# Substitutions in a nanobody against a bacterial single-stranded DNA-binding protein

The target is the single-stranded DNA-binding protein of Prevotella intermedia.

Target sequence: MLNAEIIGNLGCDAETRVNNGEKFYTFRVASSYKYVNKKTGEIVTETTWVSIVSRFLSEGILQYLKKGTKVFIRGRLEVKPYYGKDGKEHIGVNITANEVELCGGKSEDQNTETTESTNTNNNKIEDSDEPF

Starting nanobody, numbered sequentially: EVQLVESGGGLVQPGGSLRLSCAASGFTFSPLAMAWFRQAPGKEREFVAESSSGGGTKYGASVVGRFTMSRDDSKNTVYLQMNSLRAEDTAVYYCAASSFLPEDGGYYYWGQGTLVTVSS

All structures and outcomes here come from computational prediction, not from measurement.

## S30G+E103Y

With S30G+E103Y, the modelled interaction gets stronger. In CDR3, tyrosine makes no persistent contact but removes a negative charge near target E15, plausibly relieving repulsion. In CDR1, glycine gives up serine's packing on target N19 and hydrogen bond to N20. Both substitutions enter the reference, the best design so far.

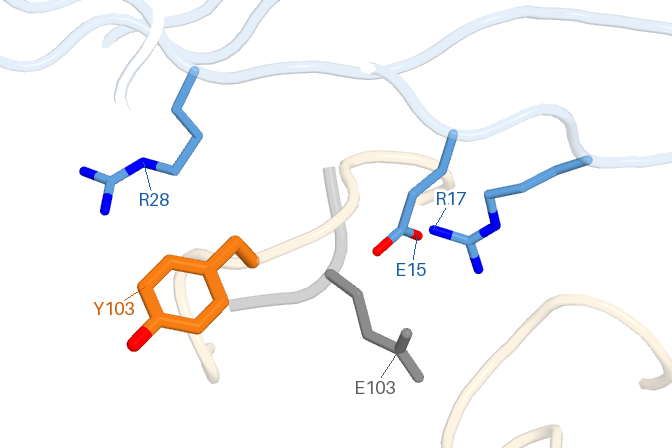
E103Y near target E15, R17 and R28, with the old side chain gray, the new one orange and target residues blue. Dashes in these pictures mark polar contacts in a single prediction; the text follows the consensus of the predictions, so the two can differ.

## Y103G+Y108K

Y103G+Y108K ranks far lower, with no reliable placement on the target. Binder Y108 packs against target K80, P81 and Y82; lysine would trade that ring for a positive charge beside K80, a likelier problem than trimming the mostly unengaged Y103.

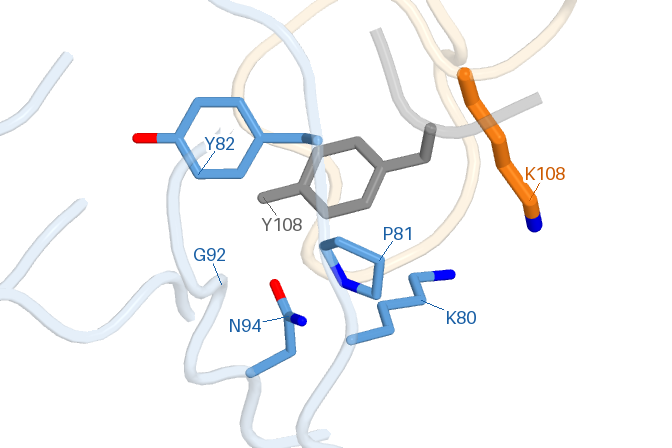
Y108K with target K80, P81, Y82, G92 and N94.

## D104N+G106V+Y109P

The calculation strongly disfavors D104N+G106V+Y109P and finds no convincing complex. These CDR3 positions only graze the target, so contacts explain little. Losing glycine and adding proline may distort the loop.

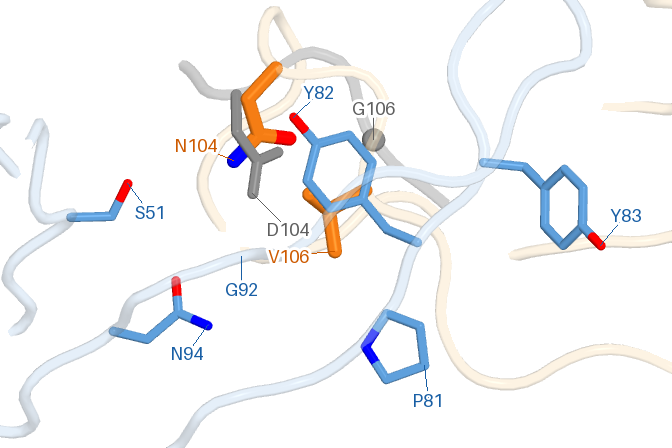
D104N and G106V laid onto the reference pose, near target Y82 and Y83.

## S53L

S53L ranks higher and is kept. Serine at this CDR2 position has no lasting contact, whereas leucine reaches target N19 and F24, probably covering exposed aromatic surface. The pose shifts, bringing binder F29 against target F24, V53 and R55.

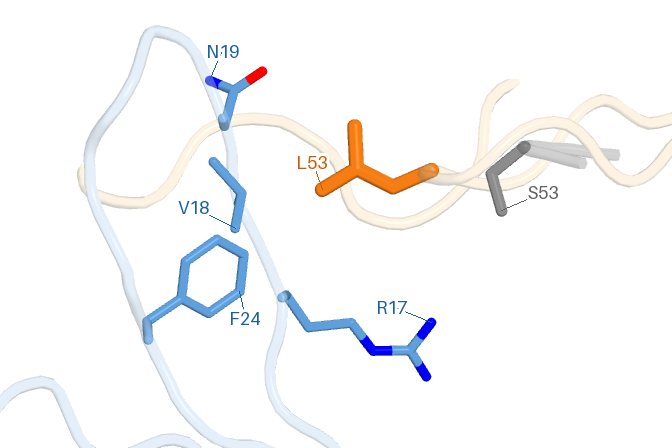
S53L with target R17, V18, N19 and F24.

## L32H+E50R+F100A

L32H+E50R+F100A makes the modelled interaction much weaker, leaving the pose uncertain. In the reference, binder L32 lies against target R17, F24 and T26, and binder F100 against target S51, V53, N94 and I95. Disturbing both hydrophobic contacts could be costly, although the charge reversal at binder position 50 may contribute.

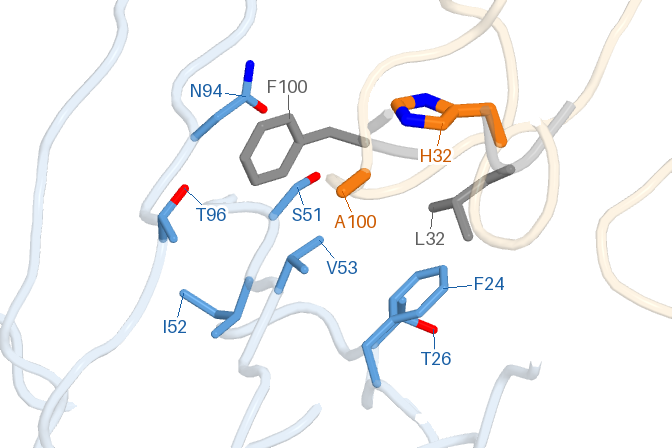
F100A and L32H laid onto the reference pose, near target F24, T26, V53 and N94.

## F100Y+Y103M+D104S

F100Y+Y103M+D104S ranks lower. Y100 gains hydrogen bonds to target E78 and T96 but stops packing on S51 and I95. M103 retains contact with target W49 and adds R28, while S104 loses the hydrogen bond to target Y82. The new polar contacts may not repay the lost packing.

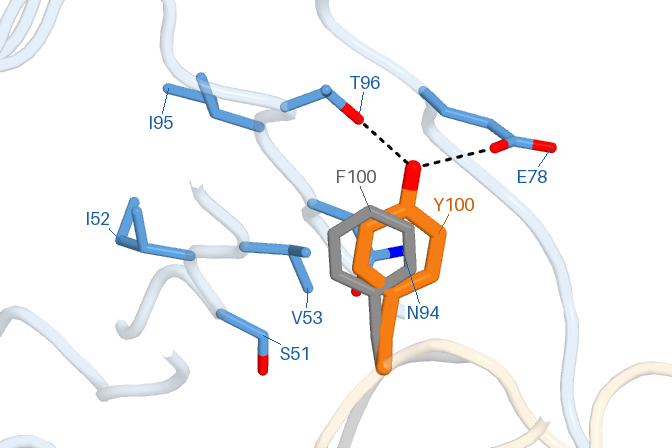
F100Y with target S51, V53, E78, N94, I95 and T96.

## L53H

L53H weakens the modelled interaction. Histidine fails to maintain leucine's contacts with target N19 and F24, and the pose moves, taking binder F29 off target F24, V53 and T96. A nonpolar side chain seems better suited here.

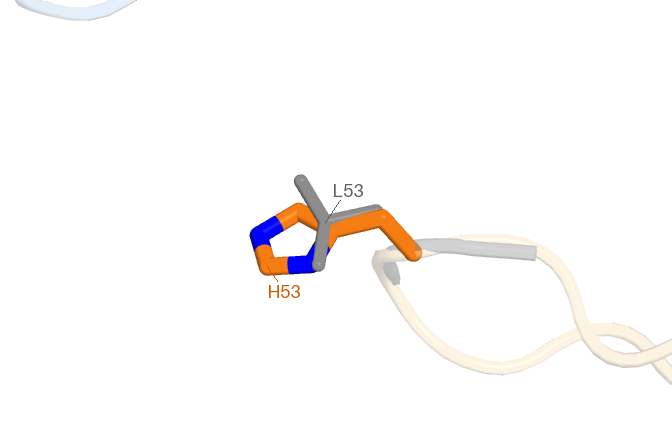
L53H, with the old binder laid onto the new pose and no target residue close enough to draw.

## L32P+S52Y

L32P+S52Y is heavily disfavored by the calculation, and no dependable pose emerges. Proline replaces the leucine resting on target R17, F24 and T26, while tyrosine enlarges a CDR2 residue without regular contacts. Their effects cannot be separated.

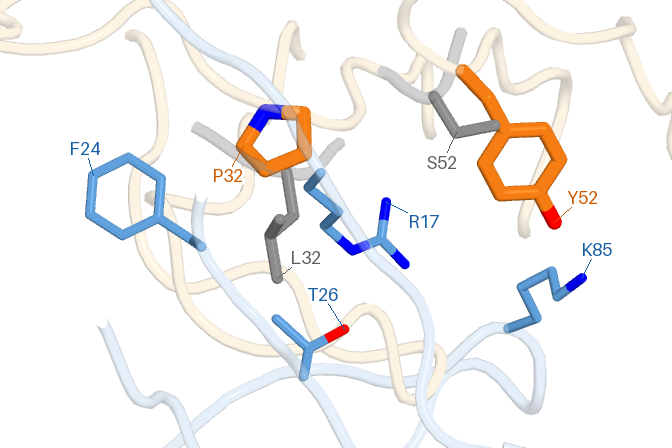
L32P and S52Y with target R17, F24, T26 and K85.

## F29G+F100K+Y109T

For F29G+F100K+Y109T, the ranking falls sharply and the placement is unresolved. The variant removes binder rings from target F24 and V53 (F29), V53 and I95 (F100), and K80 (Y109). Lysine also brings charge to a partly nonpolar patch, probably compounding the loss.

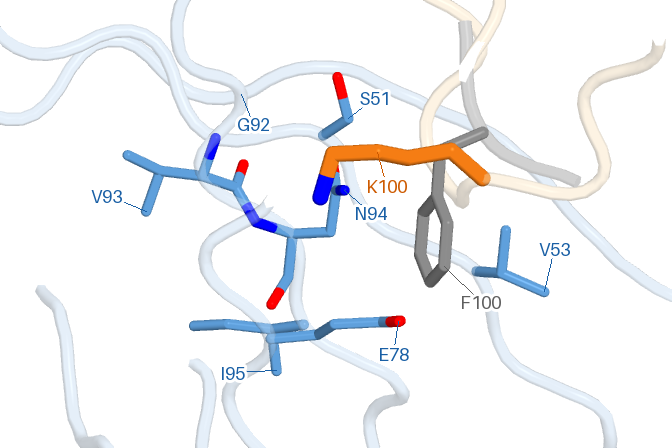
F100K laid onto the reference pose, near target S51, V53, N94 and I95.

## G30N+G106N+Y107F

G30N+G106N+Y107F ranks below the reference. N30 forms a backbone hydrogen bond with target N19, N106 meets target Y82, and F107 preserves the main-chain bond to target Y83. However, the pose shifts, and the resulting loss of packing by binder F29 and L32 may outweigh these gains.

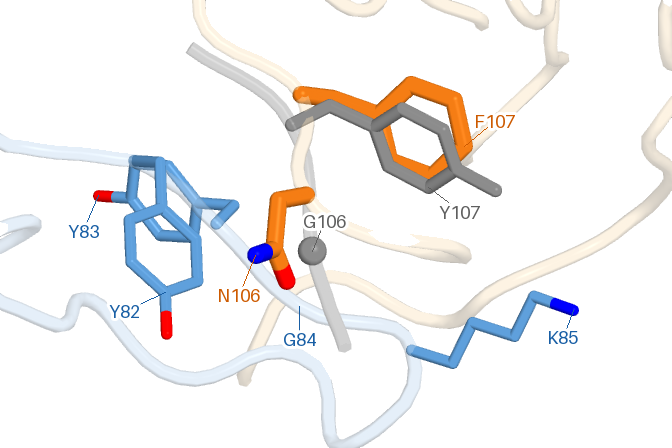
G106N and Y107F with target Y82, Y83, G84 and K85.

## D104G

D104G leaves the modelled interaction essentially unchanged and is not retained. Aspartate's hydrogen bond to target Y82 disappears, but binder Y103 forms a backbone hydrogen bond with that residue, perhaps compensating.

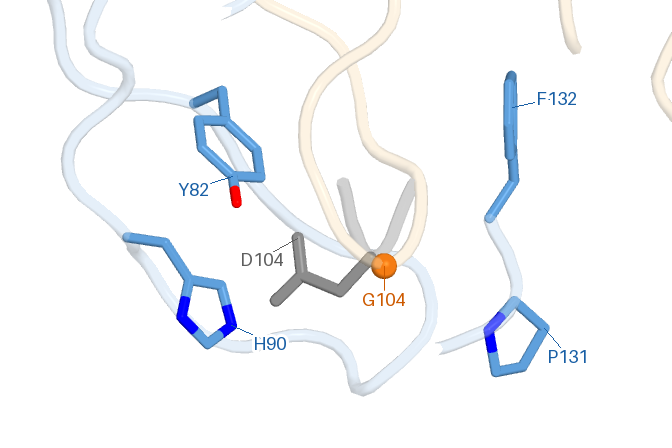
D104G with target Y82, H90, P131 and F132.

## L32P+L101I

L32P+L101I ranks far lower, yielding no credible arrangement. Proline again replaces the leucine on target R17, F24 and T26, and isoleucine branches close to the backbone where binder L101 hydrogen-bonds to target S51. Either could strain this version of the loops.

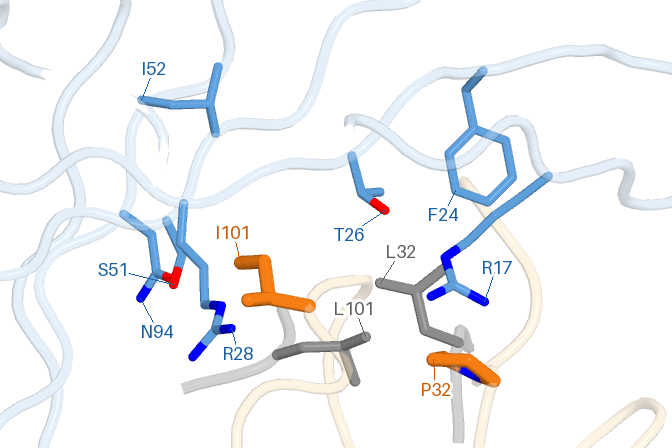
L101I and L32P with target R17, F24, T26, R28 and S51.

## L53V+L101Y+Y108F

The modelled interaction is far weaker with L53V+L101Y+Y108F. The shorter valine loses target N19 and F24, and F108 lacks the hydroxyl that bonds to target N94. Y101 occupies the target patch of S51, V53, N94 and I95, possibly competing with binder F100, and the pose shifts.

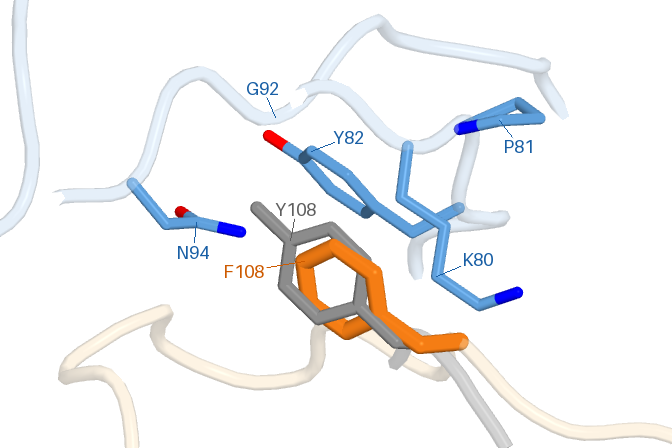
Y108F with target K80, P81, Y82, G92 and N94.

## L53D+G105M+Y108Q

L53D+G105M+Y108Q drops well below the reference. D53 exchanges packing on target N19 and F24 for a salt bridge with R17, and M105 reaches target R28. Q108 keeps target K80 and Y82 but loses P81, G92 and N94. The additions apparently cannot replace what leucine and tyrosine supply.

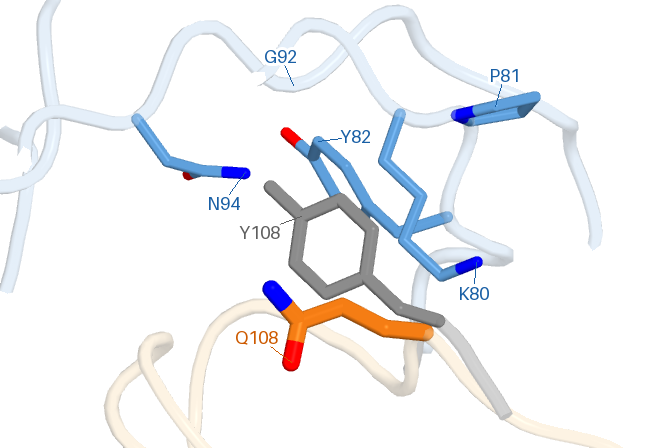
Y108Q with target K80, P81, Y82, G92 and N94.

## S52Y+S99P+D104G

S52Y+S99P+D104G is favored by the calculation and becomes the reference. Y52 and G104 only brush target K85, and P99, like serine, skims target V53. Binder Y103 again takes over the hydrogen bond to target Y82, and Y109 bonds to target K80. Since D104G alone is neutral, the gain may involve the other substitutions, perhaps through proline stiffening CDR3.

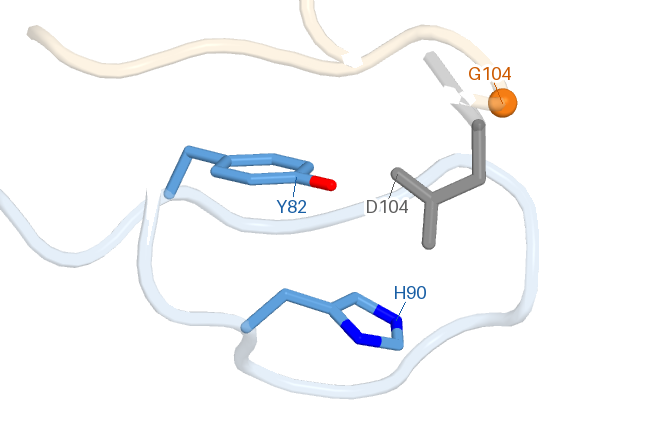
D104G with target Y82 and H90.

## L32P+K58N+L101I

L32P+K58N+L101I strengthens the modelled interaction, and all three are carried forward. P32 contacts target R17, F24 and T26, where leucine in this reference reaches only R17. I101 keeps the backbone hydrogen bond to target S51, adds one to R28 and meets P131. N58 removes a positive charge near target K85, against which binder F47 and E50 now pack.

L32P+L101I ranks far lower on the earlier reference, so its effect seems to depend on K58N, the newly adopted substitutions, or both.

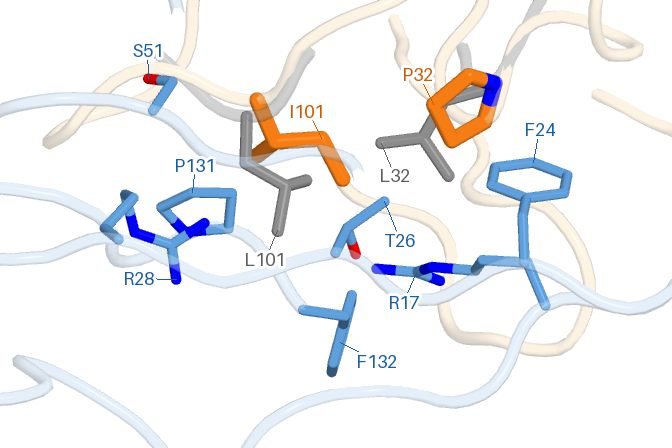
L101I and L32P with target R17, F24, T26, R28, S51 and P131.

## G56A+G105S+Y108L

G56A+G105S+Y108L ranks much lower and has no trustworthy pose. The two binder glycines have only glancing contacts, but leucine cannot reproduce Y108's flat ring against target K80, P81, Y82 and G92, or its hydrogen bond to N94. That is a plausible cause, though not an isolated one.

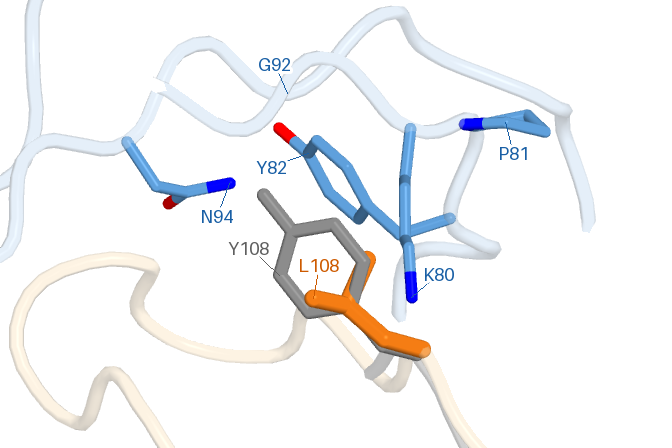
Y108L with target K80, P81, Y82, G92 and N94.

## E50D+G105R

E50D+G105R greatly weakens the modelled interaction. The shorter aspartate loses glutamate's packing and salt bridge with target K85, while R105 brings a potentially repulsive charge near that lysine without gaining firm contacts. Binder Y109 also loses its hydrogen bond to target K80.

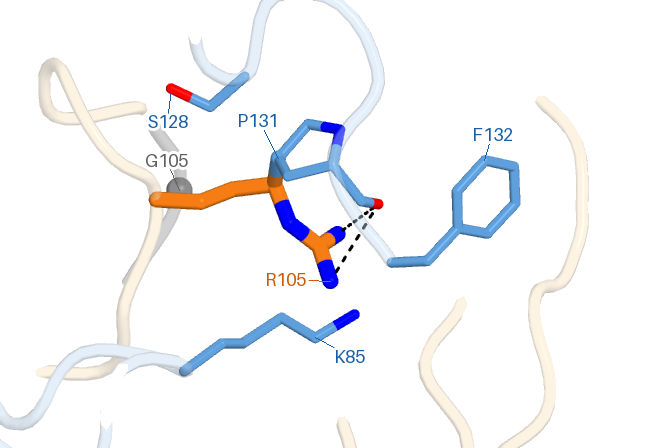
G105R with target K85, S128, P131 and F132.

## What the predictions favor

The best design combines S30G+L32P+S52Y+S53L+K58N+S99P+L101I+E103Y+D104G. It ranks far above the start and has a confidently predicted interface.

Final sequence: EVQLVESGGGLVQPGGSLRLSCAASGFTFGPPAMAWFRQAPGKEREFVAESYLGGGTNYGASVVGRFTMSRDDSKNTVYLQMNSLRAEDTAVYYCAASPFIPYGGGYYYWGQGTLVTVSS

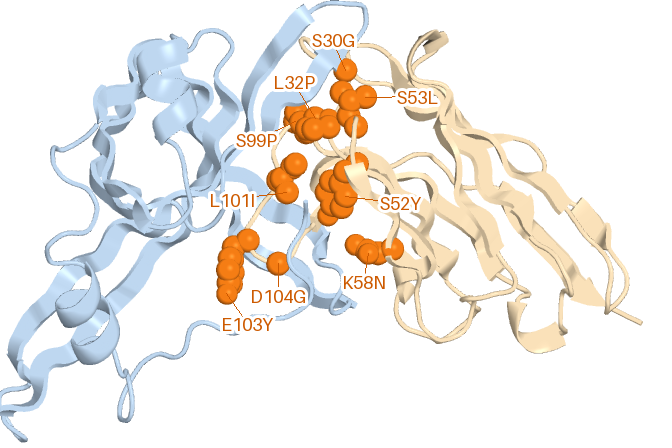
The final complex, with the target pale blue, the binder pale orange and side chains that differ from the start as orange spheres.

The predictions favor nonpolar coverage of the target's strands. Binder F29, P32 and L53 surround target F24, while F100 covers target V53 and I95. Leucine at binder position 53 has the clearest support, outranking serine and histidine in single substitutions.

Along target K80 to Y83, aromatic packing combines with hydrogen bonding. Binder Y108 supplies a ring and a bond to target N94, and every variant replacing it ranks far lower, though always with other changes. Framework R45 and W110 flank target Y83, which pairs with the backbone of binder Y107. Binder I101 forms backbone bonds with target R28 and S51.

At the edges, the calculation favors glutamate at binder position 50 to reach target K85, and an uncharged residue at 103. Binder Y52 and Y103 also contact the target's tail, at P131 and F132 and at I125 and E126, respectively.

The predictions argue against like charges near target E15 or K85, and against trading hydrophobic packing for isolated polar contacts. Variants replacing binder G105 or G106 also fare worse. Substitutions such as L32P need judging in context, since their predicted value depends on the rest of the binder.